Researcher: The binder covers a mostly helical surface on a clostridial protein of the eL8/eL30/eS12/Gadd45 family, along with part of its C-terminal tail.

The target is: MNKKAYSMISLANKAGKLVSGEDAVRNSIRSGKVKLAIVAEDASDNTKKRFINSAAFYNTAIMTWGLKEELGSCIGKNERSVLGITDDNFSKSLEEKLELEGINKEKPGGDLLE

The starting minibinder, 90 residues long, is: MKEEVREKAREIYQKYKNLPAKEFAEKYVKEVAKVMEKEYGKVSELAGDLYDLLVDVVSEEYKKEGRPDGYPSDEEIKVIIELVKEIKAR

Folding the sequences together gives this model.
């Protein structure tokens, strides 16, 4: 089950539809390129807050899922706290897969601003 | 972002840092937005840069003050997001 989501991320990366790393993902969220951000479950609380709040401000979908080491290795890199999928189709497919596993999109800023 | 604008944002932070979180964030956002509008013009078109500046300056100052996280409190970030979104919508 979890291995399929990592394989979908690996495929998005091979297709050139993924950015990784905190600076690259932050900049790509700001420019509207990220369609779905993934922040690792074992990222620090401040890293999670920073990206969830930034995504809320820029109206970018974000989910907390995966482990830093596995997110990095599935794209051929060292551990990664955050990834950004930049393609609508890959993003929808991954989002649907994770939602079937009970993972929900984060909404901290949106809920606060009703 | 010009260093002069960052320095003015730091000064505004220092001016209000001892206020309760909501009052601090409201004054801080409004005054930093005025600095950006004076320097760059229409700040509504620069809402993302304003958001990043506001968060970065608070984070930097909290780290200098020895706070372990170095990130705005939940109350502060809630107000920052709300007000900058209002500025963006102008």
């Amino acid at each position: 089950m979890n291995k399929k989501a990592y394989s979908m991320i690996s495929l998005a990366n091979k297709a050139g539809k993924l950015v990784s790393g905190e600076d690259a993902v932050r900049n790509s969220i700001r420019s509207g390129k990220v369609k779905l951000a993934i922040v690792a479950e074992d990222a620090s609380d401040n890293t999670k807050k920073r990206f969830i709040n930034s995504a809320a401000f820029y109206n970018t979908a974000i989910m907390t899922w995966g482990l830093k080491e596995e997110l990095g290795s599935c794209i051929g890199k060292n551990e990664r706290s955050v990834l950004g999928i930049t393609d609508d189709n890959f993003s929808k497919s991954l989002e649907e897969k994770l939602e079937l596993e009970g993972i929900n999109k984060e909404k901290p800023g949106g809920d606060l601003l009703e | 972002m010009k260093e002069e604008v960052r320095e003015k944002a730091r000064e505004i932070y220092q001016k209000y840092k001892n206020l309760p979180a909501k009052e601090f964030a409201e004054k801080y956002v409004k005054e930093v937005a005025k600095v950006m509008e004076k320097e760059y013009g229409k700040v509504s078109e620069l809402a993302g840069d304003l958001y990043d500046l506001l968060v970065d300056v608070v984070s930097e100052e909290y780290k200098k003050e020895g706070r372990p996280d170095g990130y705005p409190s939940d109350e502060e970030i809630k107000v920052i997001i709300e007000l900058v979104k209002e500025i963006k919508a102008r």

How do they meet?

Modeller: The binder's third and fourth helices, and the loop between them, face the target's basic R30, K49 and R50, polar N46 and N53, aromatic F57 and Y58, and the tail's L112 and L113. All structures and binding effects here are computational predictions that only experiments could confirm. Each candidate is compared with the template, the best design so far.

Researcher: What does Y51D do, in the binder's third helix?

Modeller: Predicted binding is much weaker. Y51 lies against the target's F57, whereas with aspartate no reliable bound arrangement emerges. A short, charged side chain is probably a poor partner for that nonpolar ring.

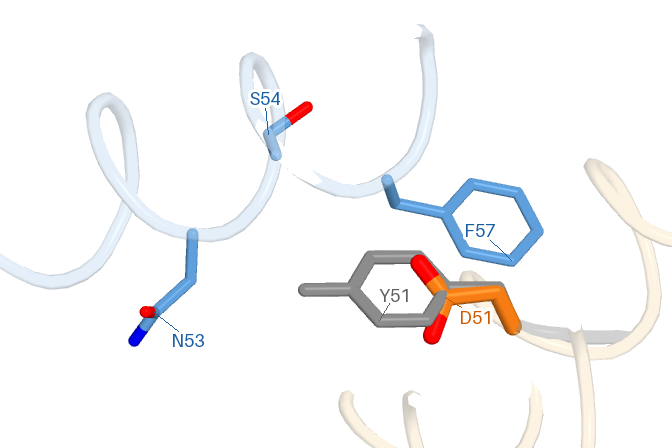
Y51D overlaid on the earlier pose near N53, S54 and F57, with the old side chain gray, the new one orange and target residues blue. Here and below, any dashes link polar atoms that lie close in one sampled model; only those that persist from model to model count as bonds in the text.

Researcher: And D69E, in the binder's loop?

Modeller: Predicted binding is essentially unchanged, so the template stays. D69 touches the target's N46 and makes a backbone hydrogen bond to it, while the longer glutamate forms a salt bridge with K49 instead. The backbone bond from binder G48 to target Y58 also goes, so gains and losses may cancel.

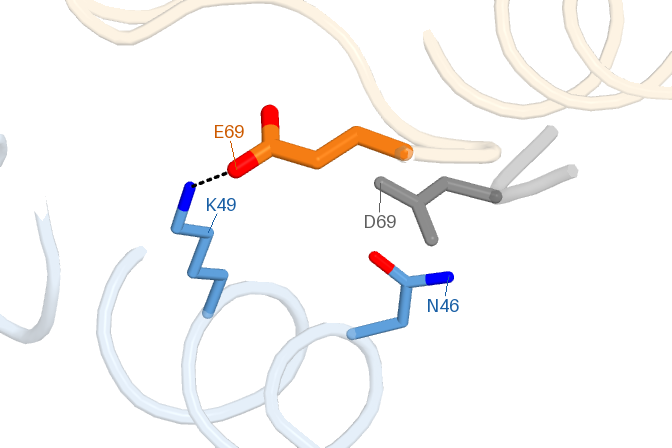
D69E beside the target's N46 and K49.

Researcher: What about Y51D, I81P and E82A together?

Modeller: This candidate has far weaker predicted binding and no dependable placement. In the template, Y51 meets the target's F57, I81 meets N53 and L113, and E82 has no stable contact. Proline may disrupt the fourth helix, but Y51D alone already does comparable damage.

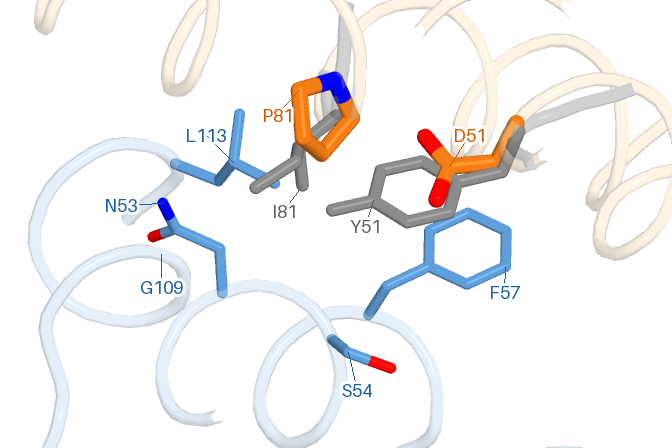
Y51D and I81P overlaid on the earlier pose near the target's N53, F57 and L113.

Researcher: How does Y51L fare?

Modeller: Predicted binding comes out weaker. Leucine still touches the target's F57, but the G48 backbone bond to Y58 disappears. Being nonpolar is apparently not enough to replace tyrosine here.

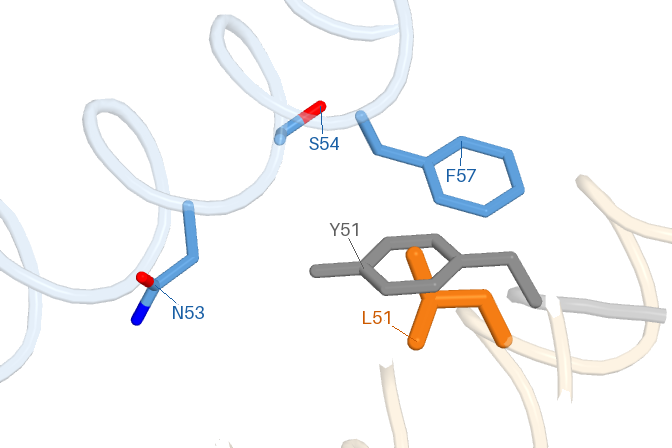
Y51L with the target's N53, S54 and F57.

Researcher: What happens with K78L, in the fourth helix?

Modeller: Predicted binding is stronger, and this becomes the template. Lysine touches only the target's L112, while leucine nestles among P108, G109, L112 and L113. Binder D74 also gains contact with G109 and L112, and K85 a hydrogen bond to N59. This largely nonpolar stretch of tail plausibly prefers a hydrocarbon side chain to a charged tip.

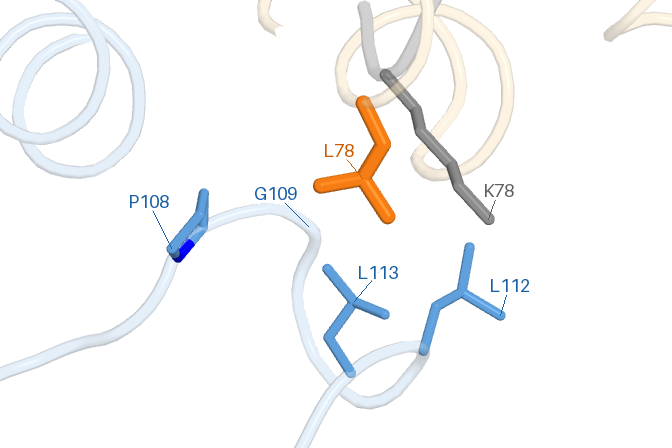
K78L among the target's P108, G109, L112 and L113.

Researcher: And the combination Y51F, S59E and Y71D?

Modeller: It weakens predicted binding. Y51 now touches the target's S54 and F57, but phenylalanine keeps only F57. Position 59 just grazes R50 either way. Y71 lies along K49 and R50 and hydrogen-bonds to N53, whereas aspartate holds no lasting contact despite the positive charges nearby. L78 also loses much of the tail. Losing the ring at 71 may matter, but no swap is isolated.

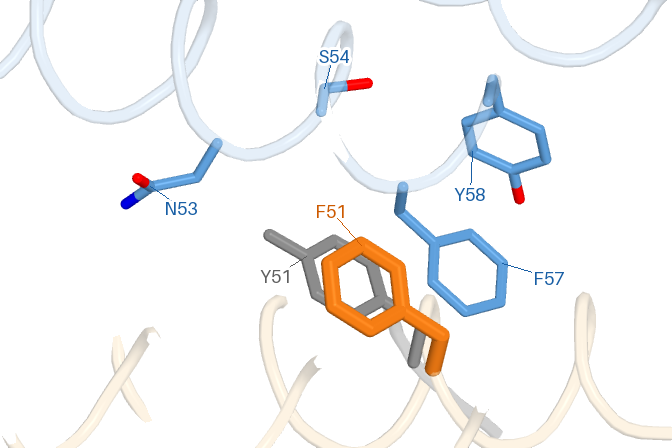
Y51F near the target's N53, S54, F57 and Y58.

Researcher: What do G48N, D69Q and E75K give?

Modeller: Much weaker predicted binding, without a trustworthy docked position. In the template, G48 skims the target's R30, F57 and Y58, D69 has its backbone bond to N46, and E75 touches L112. Asparagine may crowd the site, and the other swaps make the binder more positive against a basic surface, but these effects cannot be separated.

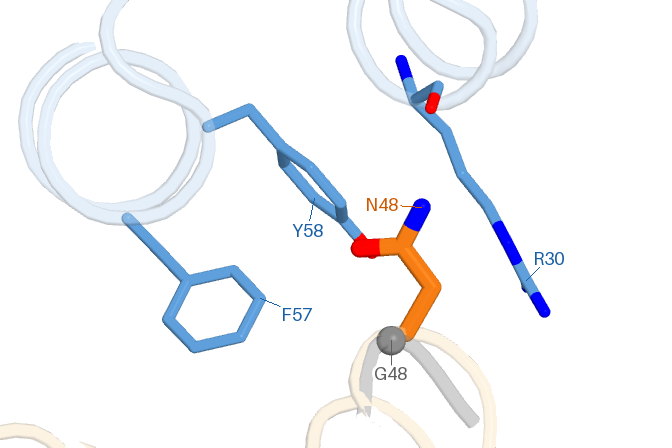
G48N overlaid on the earlier pose near the target's R30, F57 and Y58.

Researcher: What about V55M, in the third helix?

Modeller: Predicted binding is far weaker, although neither residue has a steady contact with the target. Elsewhere, Y51 loses the target's S54, D74 loses L112 and L78 loses L113. The longer methionine might disturb the binder's own packing, but the contacts do not establish a cause.

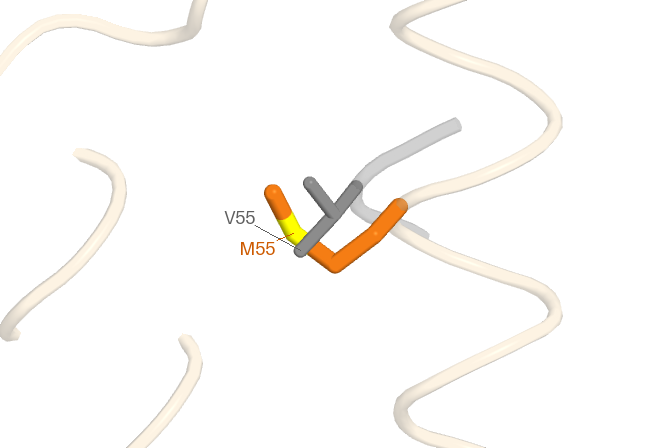
V55M, with no target residue close enough to be drawn.

Researcher: How about D49L, Y71F and L78E?

Modeller: Together they make predicted binding much weaker. Leucine at 49 gives up the salt bridge to the target's R30 and only brushes it. F71 stays against K49, R50 and N53, without tyrosine's hydrogen bond. Glutamate at 78 loses leucine's hold on the tail. The changes at 49 and 78 look costly, though neither is tested alone.

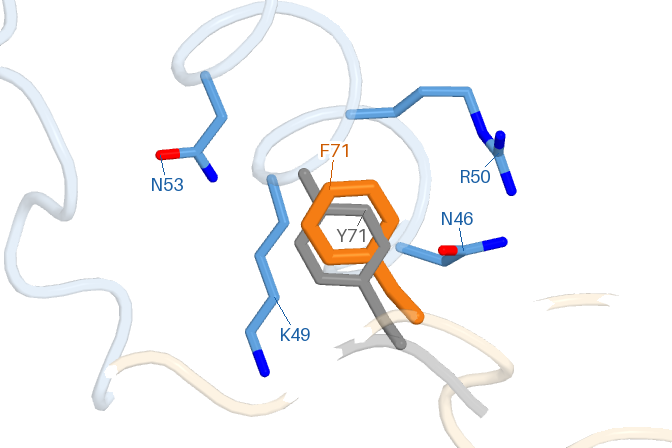
Y71F beside the target's N46, K49, R50 and N53.

Researcher: And Y51W with Y71H and I81L?

Modeller: Here predicted binding is weaker. Tryptophan keeps the target's F57 but trades S54 for N53. Histidine keeps K49 and the N53 hydrogen bond but loses R50. I81 touches both N53 and F57, while leucine reaches only F57. D69's backbone bond to N46 goes too. Several small misfits may add up.

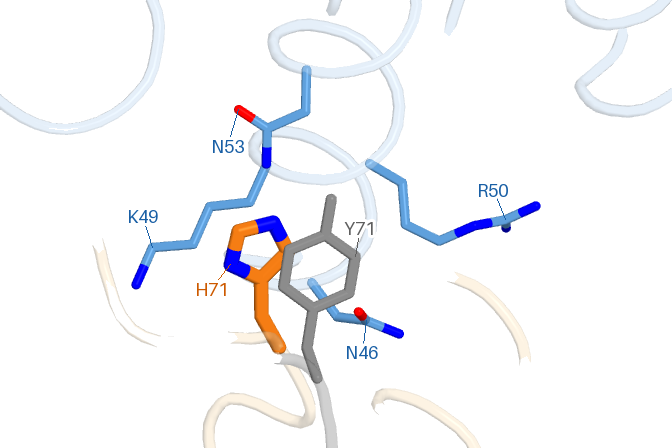
Y71H beside the target's N46, K49, R50 and N53.

Researcher: What does D52E do, in the third helix?

Modeller: Predicted binding is much stronger, making this the template. Aspartate forms salt bridges with the target's R26 and R30. Glutamate keeps the R26 bridge, rests against R30 and adds a hydrogen bond to Y58. The charge is the same, so the extra carbon's reach probably explains the gain.

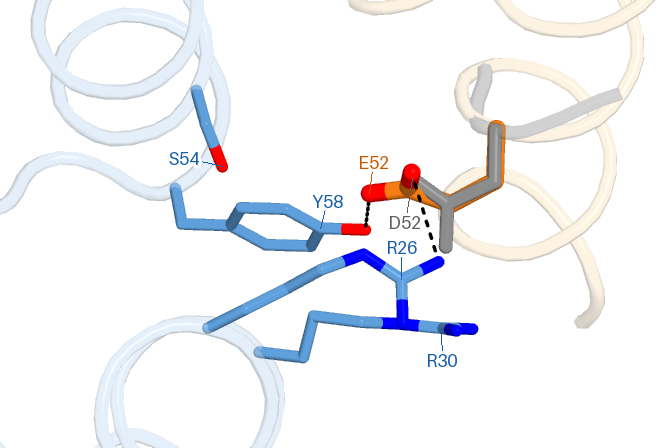
D52E among the target's R26, R30, S54 and Y58.

Researcher: What comes of G70A, Y71F and V84A?

Modeller: Stronger predicted binding, and all three swaps carry forward. A70 lightly touches the target's N46 and R50, where glycine has no stable contact. F71 lies along K49, R50 and N53 without tyrosine's hydrogen bond, and A84 still meets F57, as valine does. Y51 gains hydrogen bonds to the backbone of N53 and S54, while D69 exchanges its N46 bond for a K49 salt bridge. The binder may settle more snugly, but the credit belongs to the set.

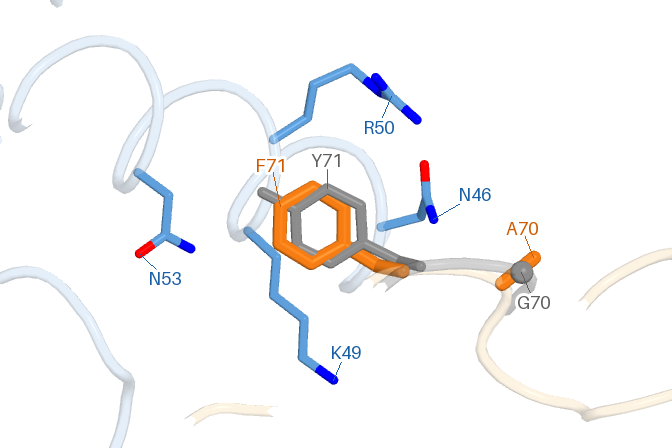
Y71F and G70A near the target's N46, K49, R50 and N53.

Researcher: And G48D?

Modeller: That swap leaves predicted binding weaker. Glycine's backbone hydrogen-bonds to the target's Y58, whereas aspartate merely leans on it, and Y51 loses its bonds to N53 and S54. As with the candidate carrying asparagine here, a side chain may hinder close approach.

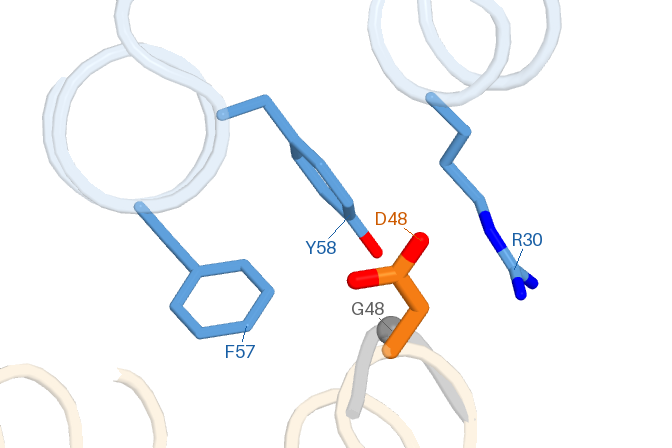
G48D near the target's R30, F57 and Y58.

Researcher: What about F71W?

Modeller: Predicted binding becomes far weaker. Tryptophan keeps the target's K49 and R50 but loses N53, and Y51's bonds to the target backbone vanish. The double ring seems too bulky to sit as phenylalanine or tyrosine does.

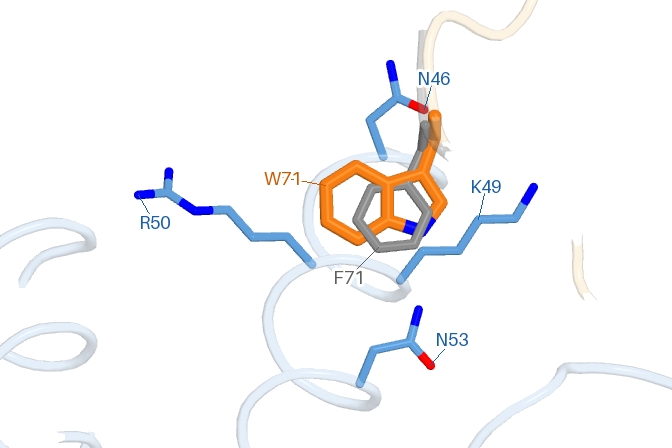
F71W beside the target's N46, K49, R50 and N53.

Researcher: How does A84L compare?

Modeller: Its predicted binding is much weaker. Both residues touch the target's F57, but with leucine Y51 loses its bond to N53. A site that accommodates alanine or valine may lack room for leucine.

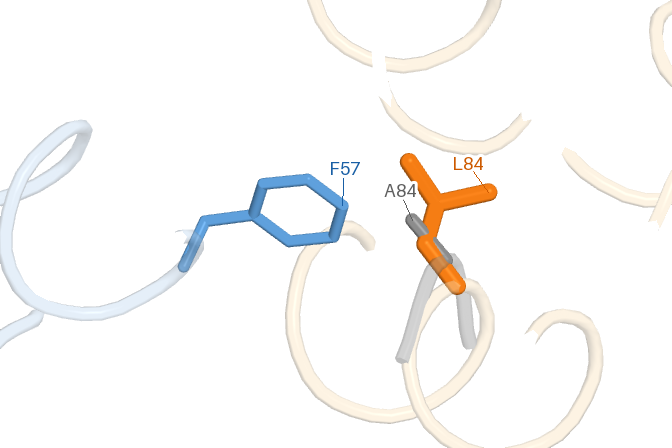
A84L next to the target's F57.

Researcher: And L78V?

Modeller: Valine gives weaker predicted binding. Leucine spans the target's P108, G109 and L112 in this template, while valine reaches only L112, as lysine does. The tail appears to need length as well as nonpolar character.

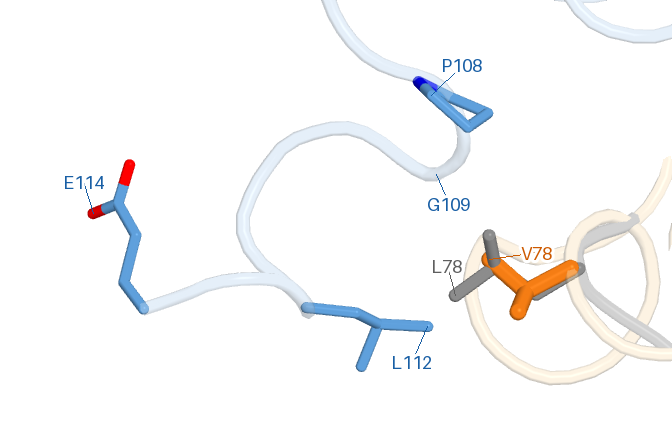
L78V near the target's P108, G109, L112 and E114.

Researcher: What does A47F do, in the third helix?

Modeller: Predicted binding is far weaker. Alanine only grazes the target's F57, and phenylalanine presses against F57 and Y58, but E52 loses contact with R30. The added ring may displace the helix, costing more than its new contacts give.

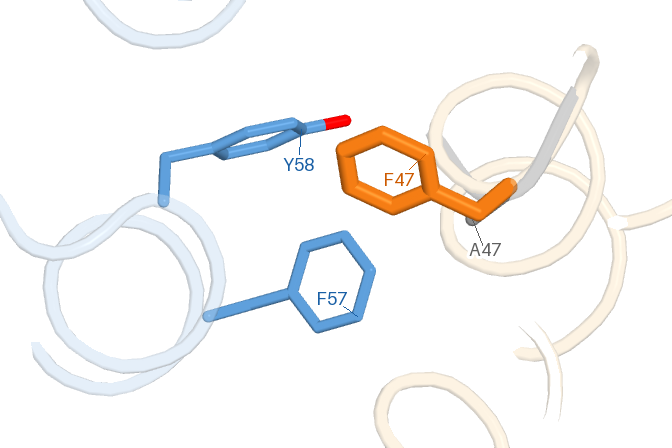
A47F beside the target's F57 and Y58.

Researcher: Which design is best overall?

Modeller: The one carrying D52E, G70A, Y71F, K78L and V84A, with a confidently modelled interface and much stronger predicted binding than the start.

Its sequence is: MKEEVREKAREIYQKYKNLPAKEFAEKYVKEVAKVMEKEYGKVSELAGDLYELLVDVVSEEYKKEGRPDAFPSDEEILVIIELAKEIKAR

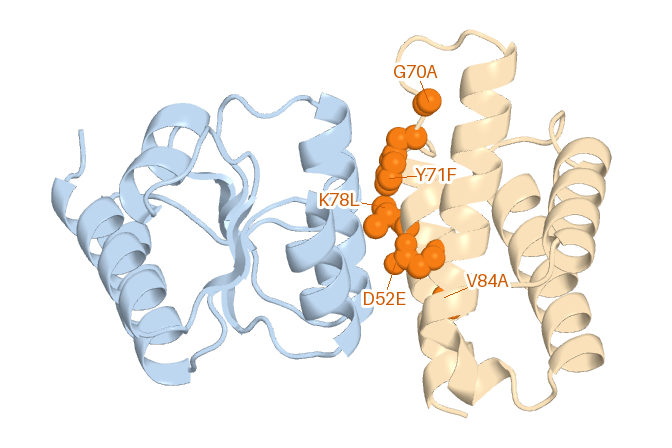
The final complex, with the target pale blue, the binder pale orange and side chains that differ from the start as orange spheres.

Researcher: So what does this target want from a binder?

Modeller: The predictions favor acidic residues facing its arginines: glutamate at binder position 52, reaching R26, R30 and Y58, with D49 retained opposite R30. They favor tyrosine at 51, whose ring meets the target's F57 and whose hydroxyl can bond to the nearby backbone. Leucine at 78 suits the tail. At 71 they favor a six-membered ring along K49, R50 and N53, with phenylalanine coming in alongside alanines at 70 and 84. Binder I77 and I81 cover N53, I81 and K85 touch F57, and D69 pairs with K49.

The predictions also favor keeping A47, G48 and A84 small and leaving V55 in place. What to avoid is extra bulk around the target's F57 and Y58, tryptophan at 71, aspartate or leucine at 51, and short or charged side chains at 78.